# Editing a minibinder against pyridoxamine 5'-phosphate oxidase

The starting design is a 75-residue minibinder whose three helices sit against strands and loops of its target, pyridoxamine 5'-phosphate oxidase. Both the structures and the effects of each edit are inferred from computational predictions, not measured.

Target sequence: MSTEEIRAIELLGRVSYGRVATSMRAMPFVAPARHIVTEGRVLLRMHRGLGYHRACNGSVVAYGADNFNSGAEQIWSVQFTGTAEIVEPTEEQLAAFGPEPRTVDDEPFEPVYMRIEPQFVTVHELDYSAGHPAGPADRPVELHSTDHSPEHPGEHSMGRHLHHVA

Starting design: GVEEKKTRAEELWEQAKNPNLSREEKIAIMAENYKLEKEVIVEYLKGEGSSDATIQSYLFVGAIIHDARLNFVLQ

Helix 1 meets the target's loop residue R25 through E3, K6, T7 and E10. Helix 2 lays E37, V40, I41 and Y44 along target A26, M27 and P28. Helix 3 runs from target M27 and P28 across the strands to F120.

Each variant is made from, and compared with, the incumbent, the best design so far.

## 1. I41→F and Y58→D

What happens when I41→F in helix 2 is combined with Y58→D in helix 3?

The variant ranks worse, and the starting design remains the incumbent. Binder I41 rests on target P28, and Y58 on M27 and P28; after the edits, no reliable placement emerges. Phenylalanine may crowd this nonpolar patch, or aspartate may be costly to bury there, but the effects cannot be separated.

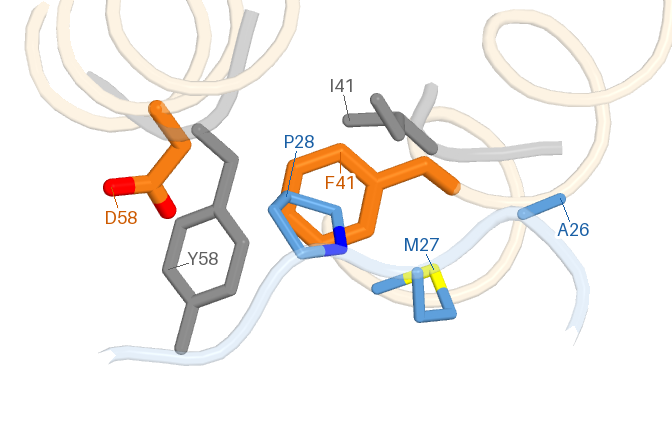
I41→F and Y58→D are overlaid on the earlier pose near target A26, M27 and P28, with old side chains gray, new ones orange and target residues blue. The close-ups each come from a single predicted structure, whose polar contacts are dashed; some don't hold up in repeat predictions, and the text doesn't count them.

## 2. I65→V

How does I65→V, which removes one carbon in helix 3, affect the design?

Predicted binding is stronger, making this the new incumbent. Valine touches target A21 and T22 as isoleucine does. Elsewhere, binder W13 reaches target V60, R69 hydrogen-bonds to target T22, and Q75 meets target F120, while F72 leaves target T83. The smaller side chain may let the helix settle more comfortably onto the strands.

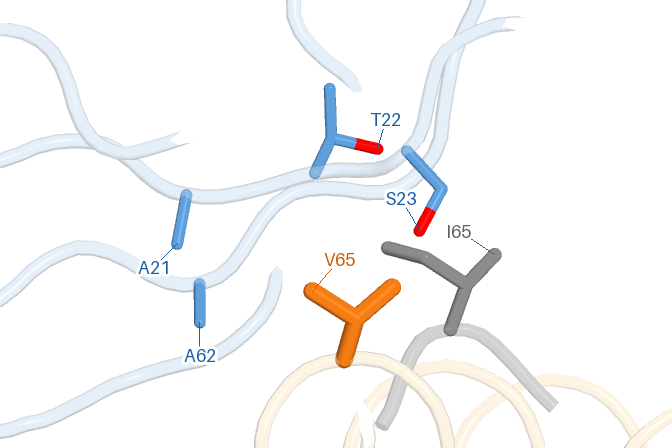
I65→V is shown with target A21, T22, S23 and A62.

## 3. R69→A

What follows from shortening an arginine in helix 3 with R69→A?

This variant ranks far worse and is dropped. The arginine hydrogen-bonds to target T22 and the backbone of S23, and lies against V60. Alanine has neither the reach nor the polar group to do so, which may be why the binder's position becomes uncertain.

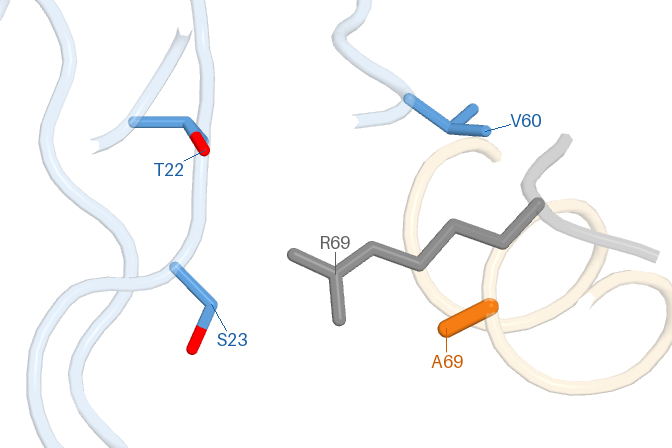
R69→A appears beside target T22, S23 and V60.

## 4. R69→N

How does a polar replacement, R69→N, compare with the incumbent?

Predicted binding is far weaker, so R69 stays. Asparagine can form hydrogen bonds, yet no dependable pose results. It is probably too short to span target T22, S23 and V60, and it also lacks arginine's charge.

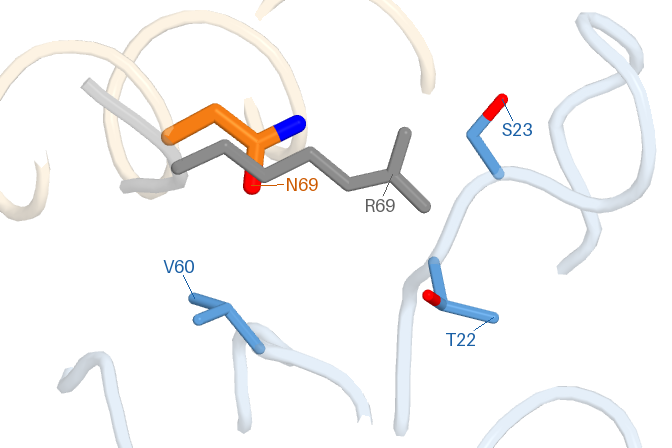
Target T22, S23 and V60 are drawn around R69→N.

## 5. I41→L

Does exchanging isomers in helix 2, I41→L, matter?

The edit is expected to reduce affinity greatly and is discarded. Isoleucine sits against target P28, whereas the leucine variant cannot be placed with confidence. Since the two side chains have similar size and hydrophobicity, the fit likely depends on where they branch.

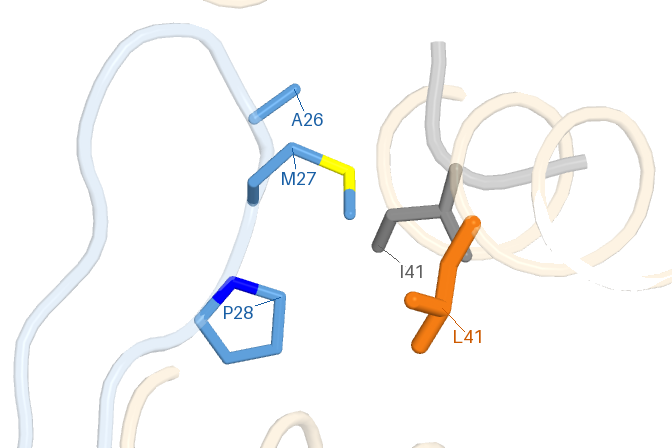
I41→L is shown by target A26, M27 and P28.

## 6. A68→L and F72→N

What do A68→L and F72→N do together in helix 3?

The pair ranks far worse, and neither edit is kept. In the incumbent, A68 contacts target T81 and F72 covers target V60; the variant has no trustworthy pose. Leucine could be too bulky, or asparagine too polar for a valine partner, and either or both could be responsible.

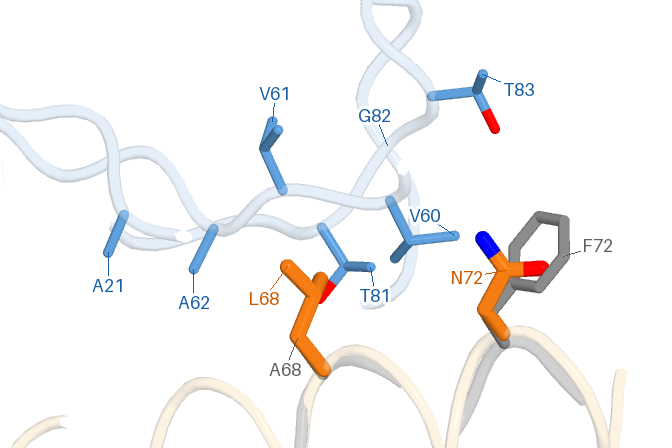
A68→L and F72→N are overlaid on the earlier pose, with target residues including V60, T81 and T83.

## 7. K6→I

What is the effect of removing a positive charge from helix 1 with K6→I?

The variant is predicted to bind better and becomes the incumbent. Both side chains lie against target R25, but isoleucine can contact the arginine's hydrocarbon stem without bringing a like charge nearby, a plausible source of the gain. Binder Q75 also picks up a hydrogen bond to target Q119.

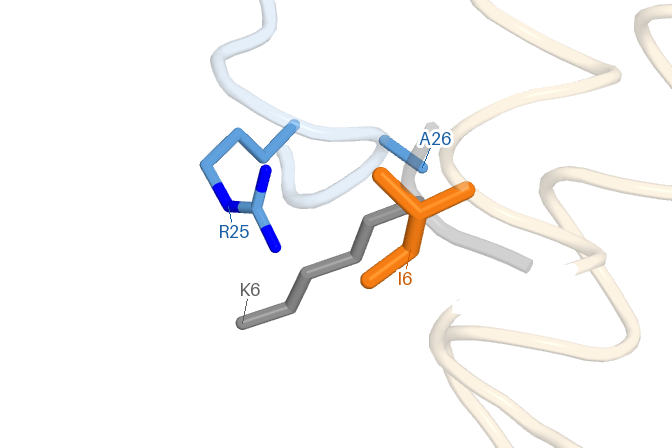
K6→I appears with target R25 and A26.

## 8. E37→Y

How does the design respond to an aromatic ring in helix 2, through E37→Y?

It ranks far worse, so E37 is retained. Glutamate touches target A26. Tyrosine keeps that contact and adds packing and a hydrogen bond with target S23, while binder Q75 loses its bond to target Q119. These contacts do not readily explain so large a decline.

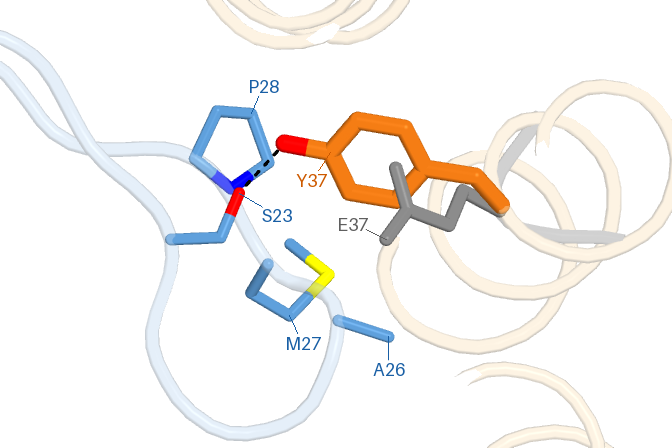
E37→Y is drawn with target S23, A26, M27 and P28.

## 9. N71→K

Where does N71→K, near the end of helix 3, rank?

It ranks better and is carried forward. Like asparagine, lysine leans on target F120, and its longer, positively charged side chain may suit an aromatic ring better. The hydrogen bond from binder Q75 to target Q119 disappears here too, suggesting that it is dispensable.

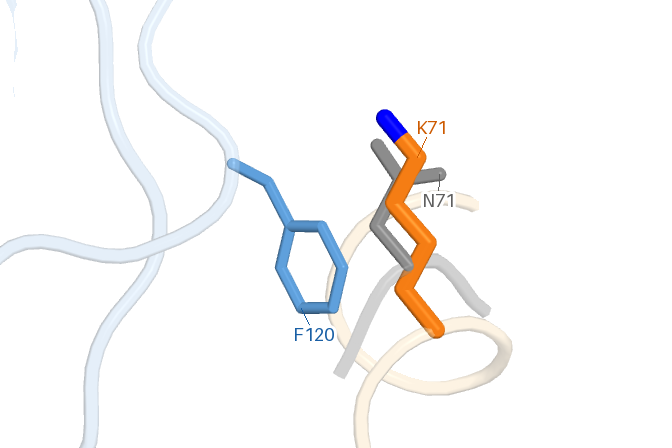
N71→K is shown next to target F120.

## 10. V61→I

What does an extra carbon in helix 3, from V61→I, bring?

Predicted binding is about the same, and the incumbent keeps V61. Either residue rests on target P28 and V30, so this nonpolar spot seems to accommodate the added bulk without rewarding it.

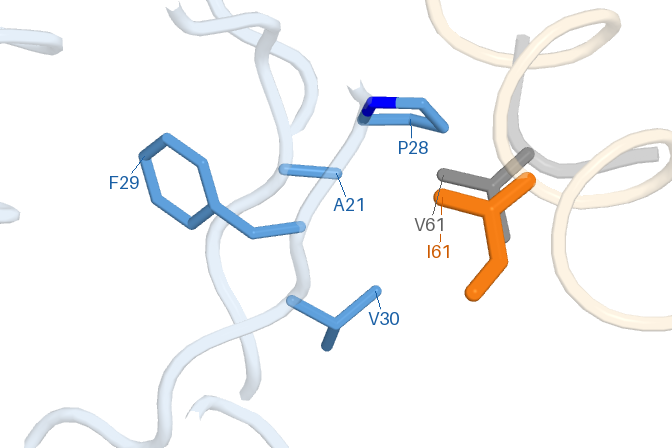
V61→I appears with target A21, P28, F29 and V30.

## 11. I6→D

How does a negative charge in helix 1, introduced by I6→D, fare?

The variant is predicted to bind far worse, leaving I6 in place. Aspartate preserves the contact with target R25, adding a salt bridge to it and a hydrogen bond to the backbone of target A26. Those bonds may not repay the cost of stripping water from a carboxylate. With isoleucine ahead of both lysine and aspartate, this position appears to favor nonpolar packing over either charge.

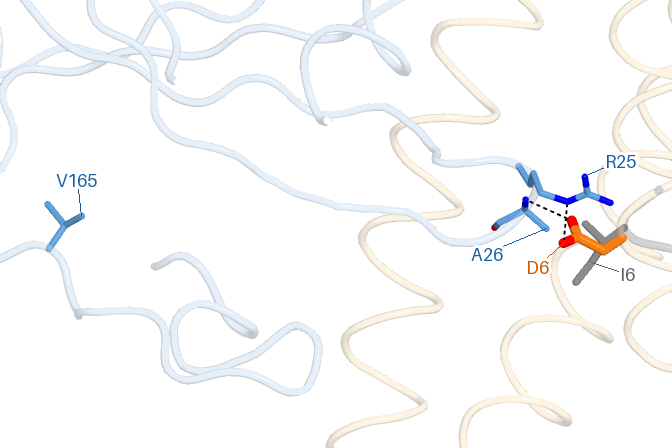
I6→D is shown with target R25, A26 and V165.

## 12. R69→A

What does R69→A do now that the binder carries I6 and K71?

Once more it ranks far worse and is rejected. In this incumbent, R69 lies against target V60 without its earlier hydrogen bonds, and alanine only grazes that valine. Arginine's value may therefore lie in its reach and packing as well as its polar tip.

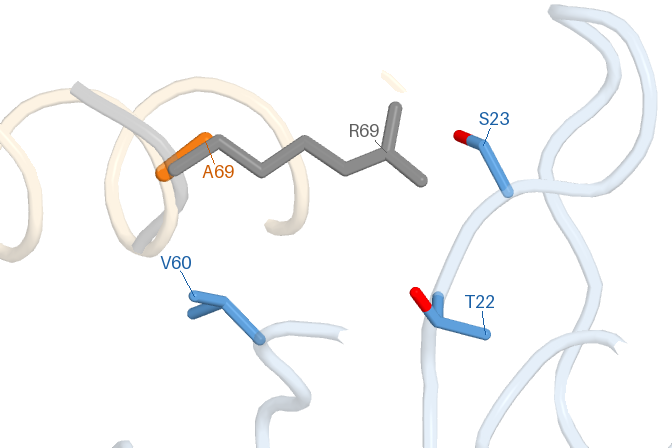
Target T22, S23 and V60 are shown alongside R69→A.

## 13. V65→I

What happens when V65→I restores the starting residue in helix 3?

Predicted binding weakens, so valine stays. Isoleucine extends beyond target A21 and T22 to touch S23 and P28, and the binder shifts on the target. Together with variant 2, this suggests a tight space where extra bulk displaces the helix.

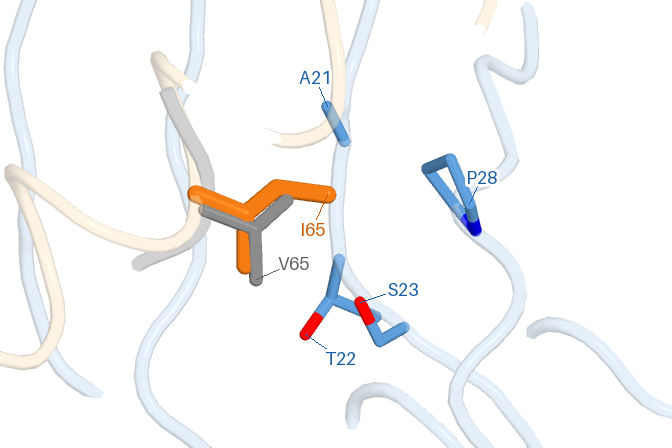
V65→I is drawn near target A21, T22, S23 and P28.

## 14. L45→Y

How does enlarging a helix 2 side chain with L45→Y change the ranking?

The variant ranks worse and is set aside. Tyrosine meets target M27 just as leucine does, but binder Y58 loses its hold on target M27 and P28. The new ring may compete with Y58 for room around the methionine.

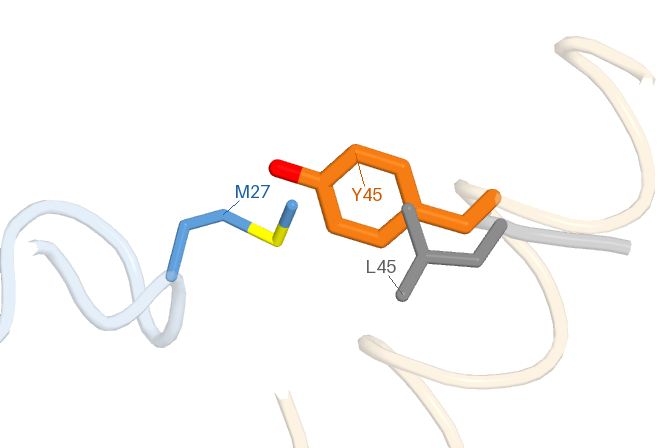
L45→Y appears beside target M27.

## 15. A31→E and Y44→T

What comes of making A31→E and Y44→T together in helix 2?

The pair is expected to enhance affinity, and both edits enter the incumbent. Position 31 has no persistent target contact before or after, while threonine preserves tyrosine's contact with target M27. A smaller residue may ease crowding there, or glutamate may act indirectly through the helix or overall charge. Neither edit is tested alone, so neither can take the credit.

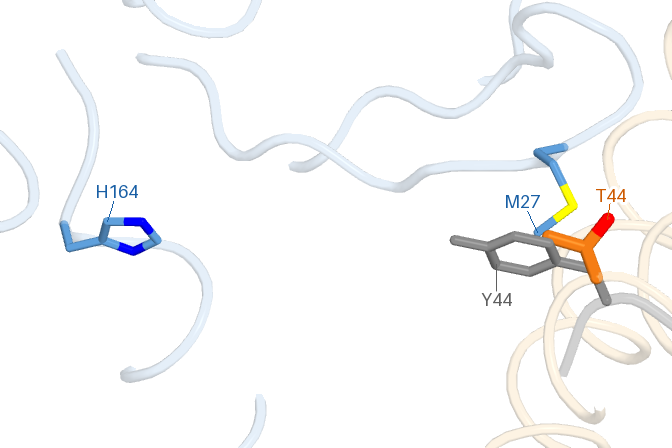
Y44→T is shown with target M27 and H164.

## 16. G62→L

What results when G62→L gives a helix 3 glycine a side chain?

The design is predicted to bind worse, so G62 remains. Glycine scarcely reaches target P28; leucine makes fuller contact, but binder T44 parts from target M27. The added bulk may prop the neighboring helix away from the target.

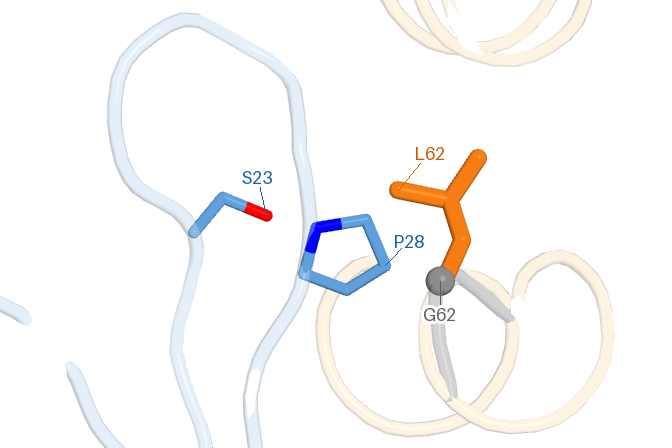
G62→L is drawn with target S23 and P28.

## 17. F72→L

How does trading a ring for a branched chain in helix 3, F72→L, turn out?

It ranks worse, and the incumbent stands. Both residues contact target V60, so the contacts alone do not explain the difference. Phenylalanine's broad face may cover the valine more fully.

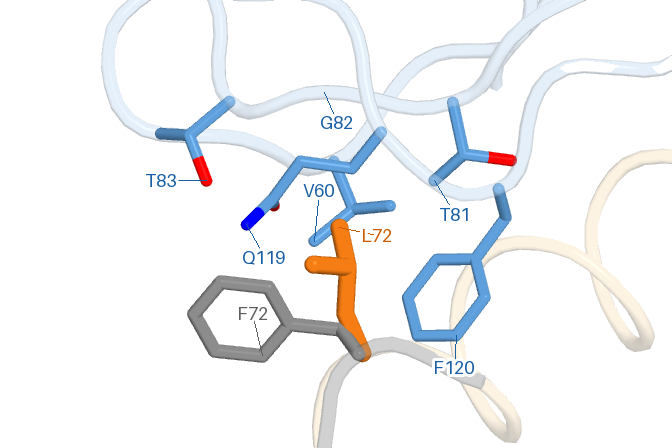
F72→L appears with target residues including V60, T81, T83 and F120.

## The best design and what the target wants

Variant 15 is the best overall, carrying K6→I, A31→E, Y44→T, I65→V and N71→K. It ranks far better than the start, and its interface is predicted with confidence.

Final design: GVEEKITRAEELWEQAKNPNLSREEKIAIMEENYKLEKEVIVETLKGEGSSDATIQSYLFVGAIVHDARLKFVLQ

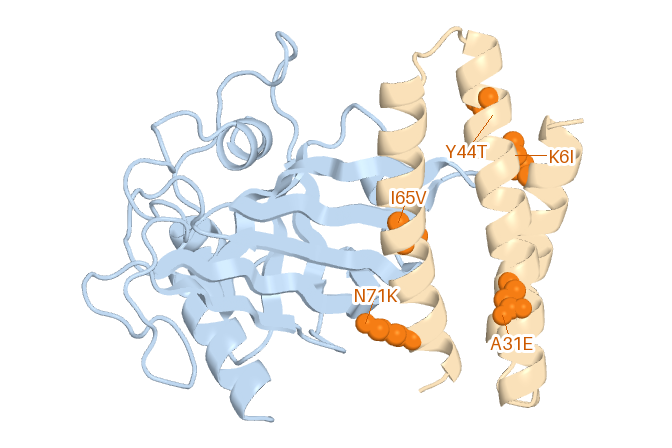
The final complex shows the target in pale blue and the binder in pale orange, with side chains that differ from the start as orange spheres.

The predictions favor closely fitted, largely nonpolar packing. At target R25, they prefer isoleucine at binder position 6, while E3 supplies a salt bridge. Around target A26, M27 and P28, the interface rests on binder E37, V40, I41, T44, L45 and Y58. Isoleucine's shape appears especially important at 41, whereas T44 is supported only in combination with E31.

Along helix 3, the predictions accept valine or isoleucine at 61, and favor glycine at 62 and valine at 65 close to the strands. Longer side chains do better further along, with R69 and F72 over target V60 and K71 against target F120.

They disfavor charge at binder position 6, leucine at 41 or 72, short residues at 69, and added bulk at 37, 45, 62 or 65. The pairs I41→F with Y58→D and A68→L with F72→N also rank worse. New contacts alone are a poor guide on this surface: Y37, D6, I65 and L62 all add them, and all weaken predicted binding.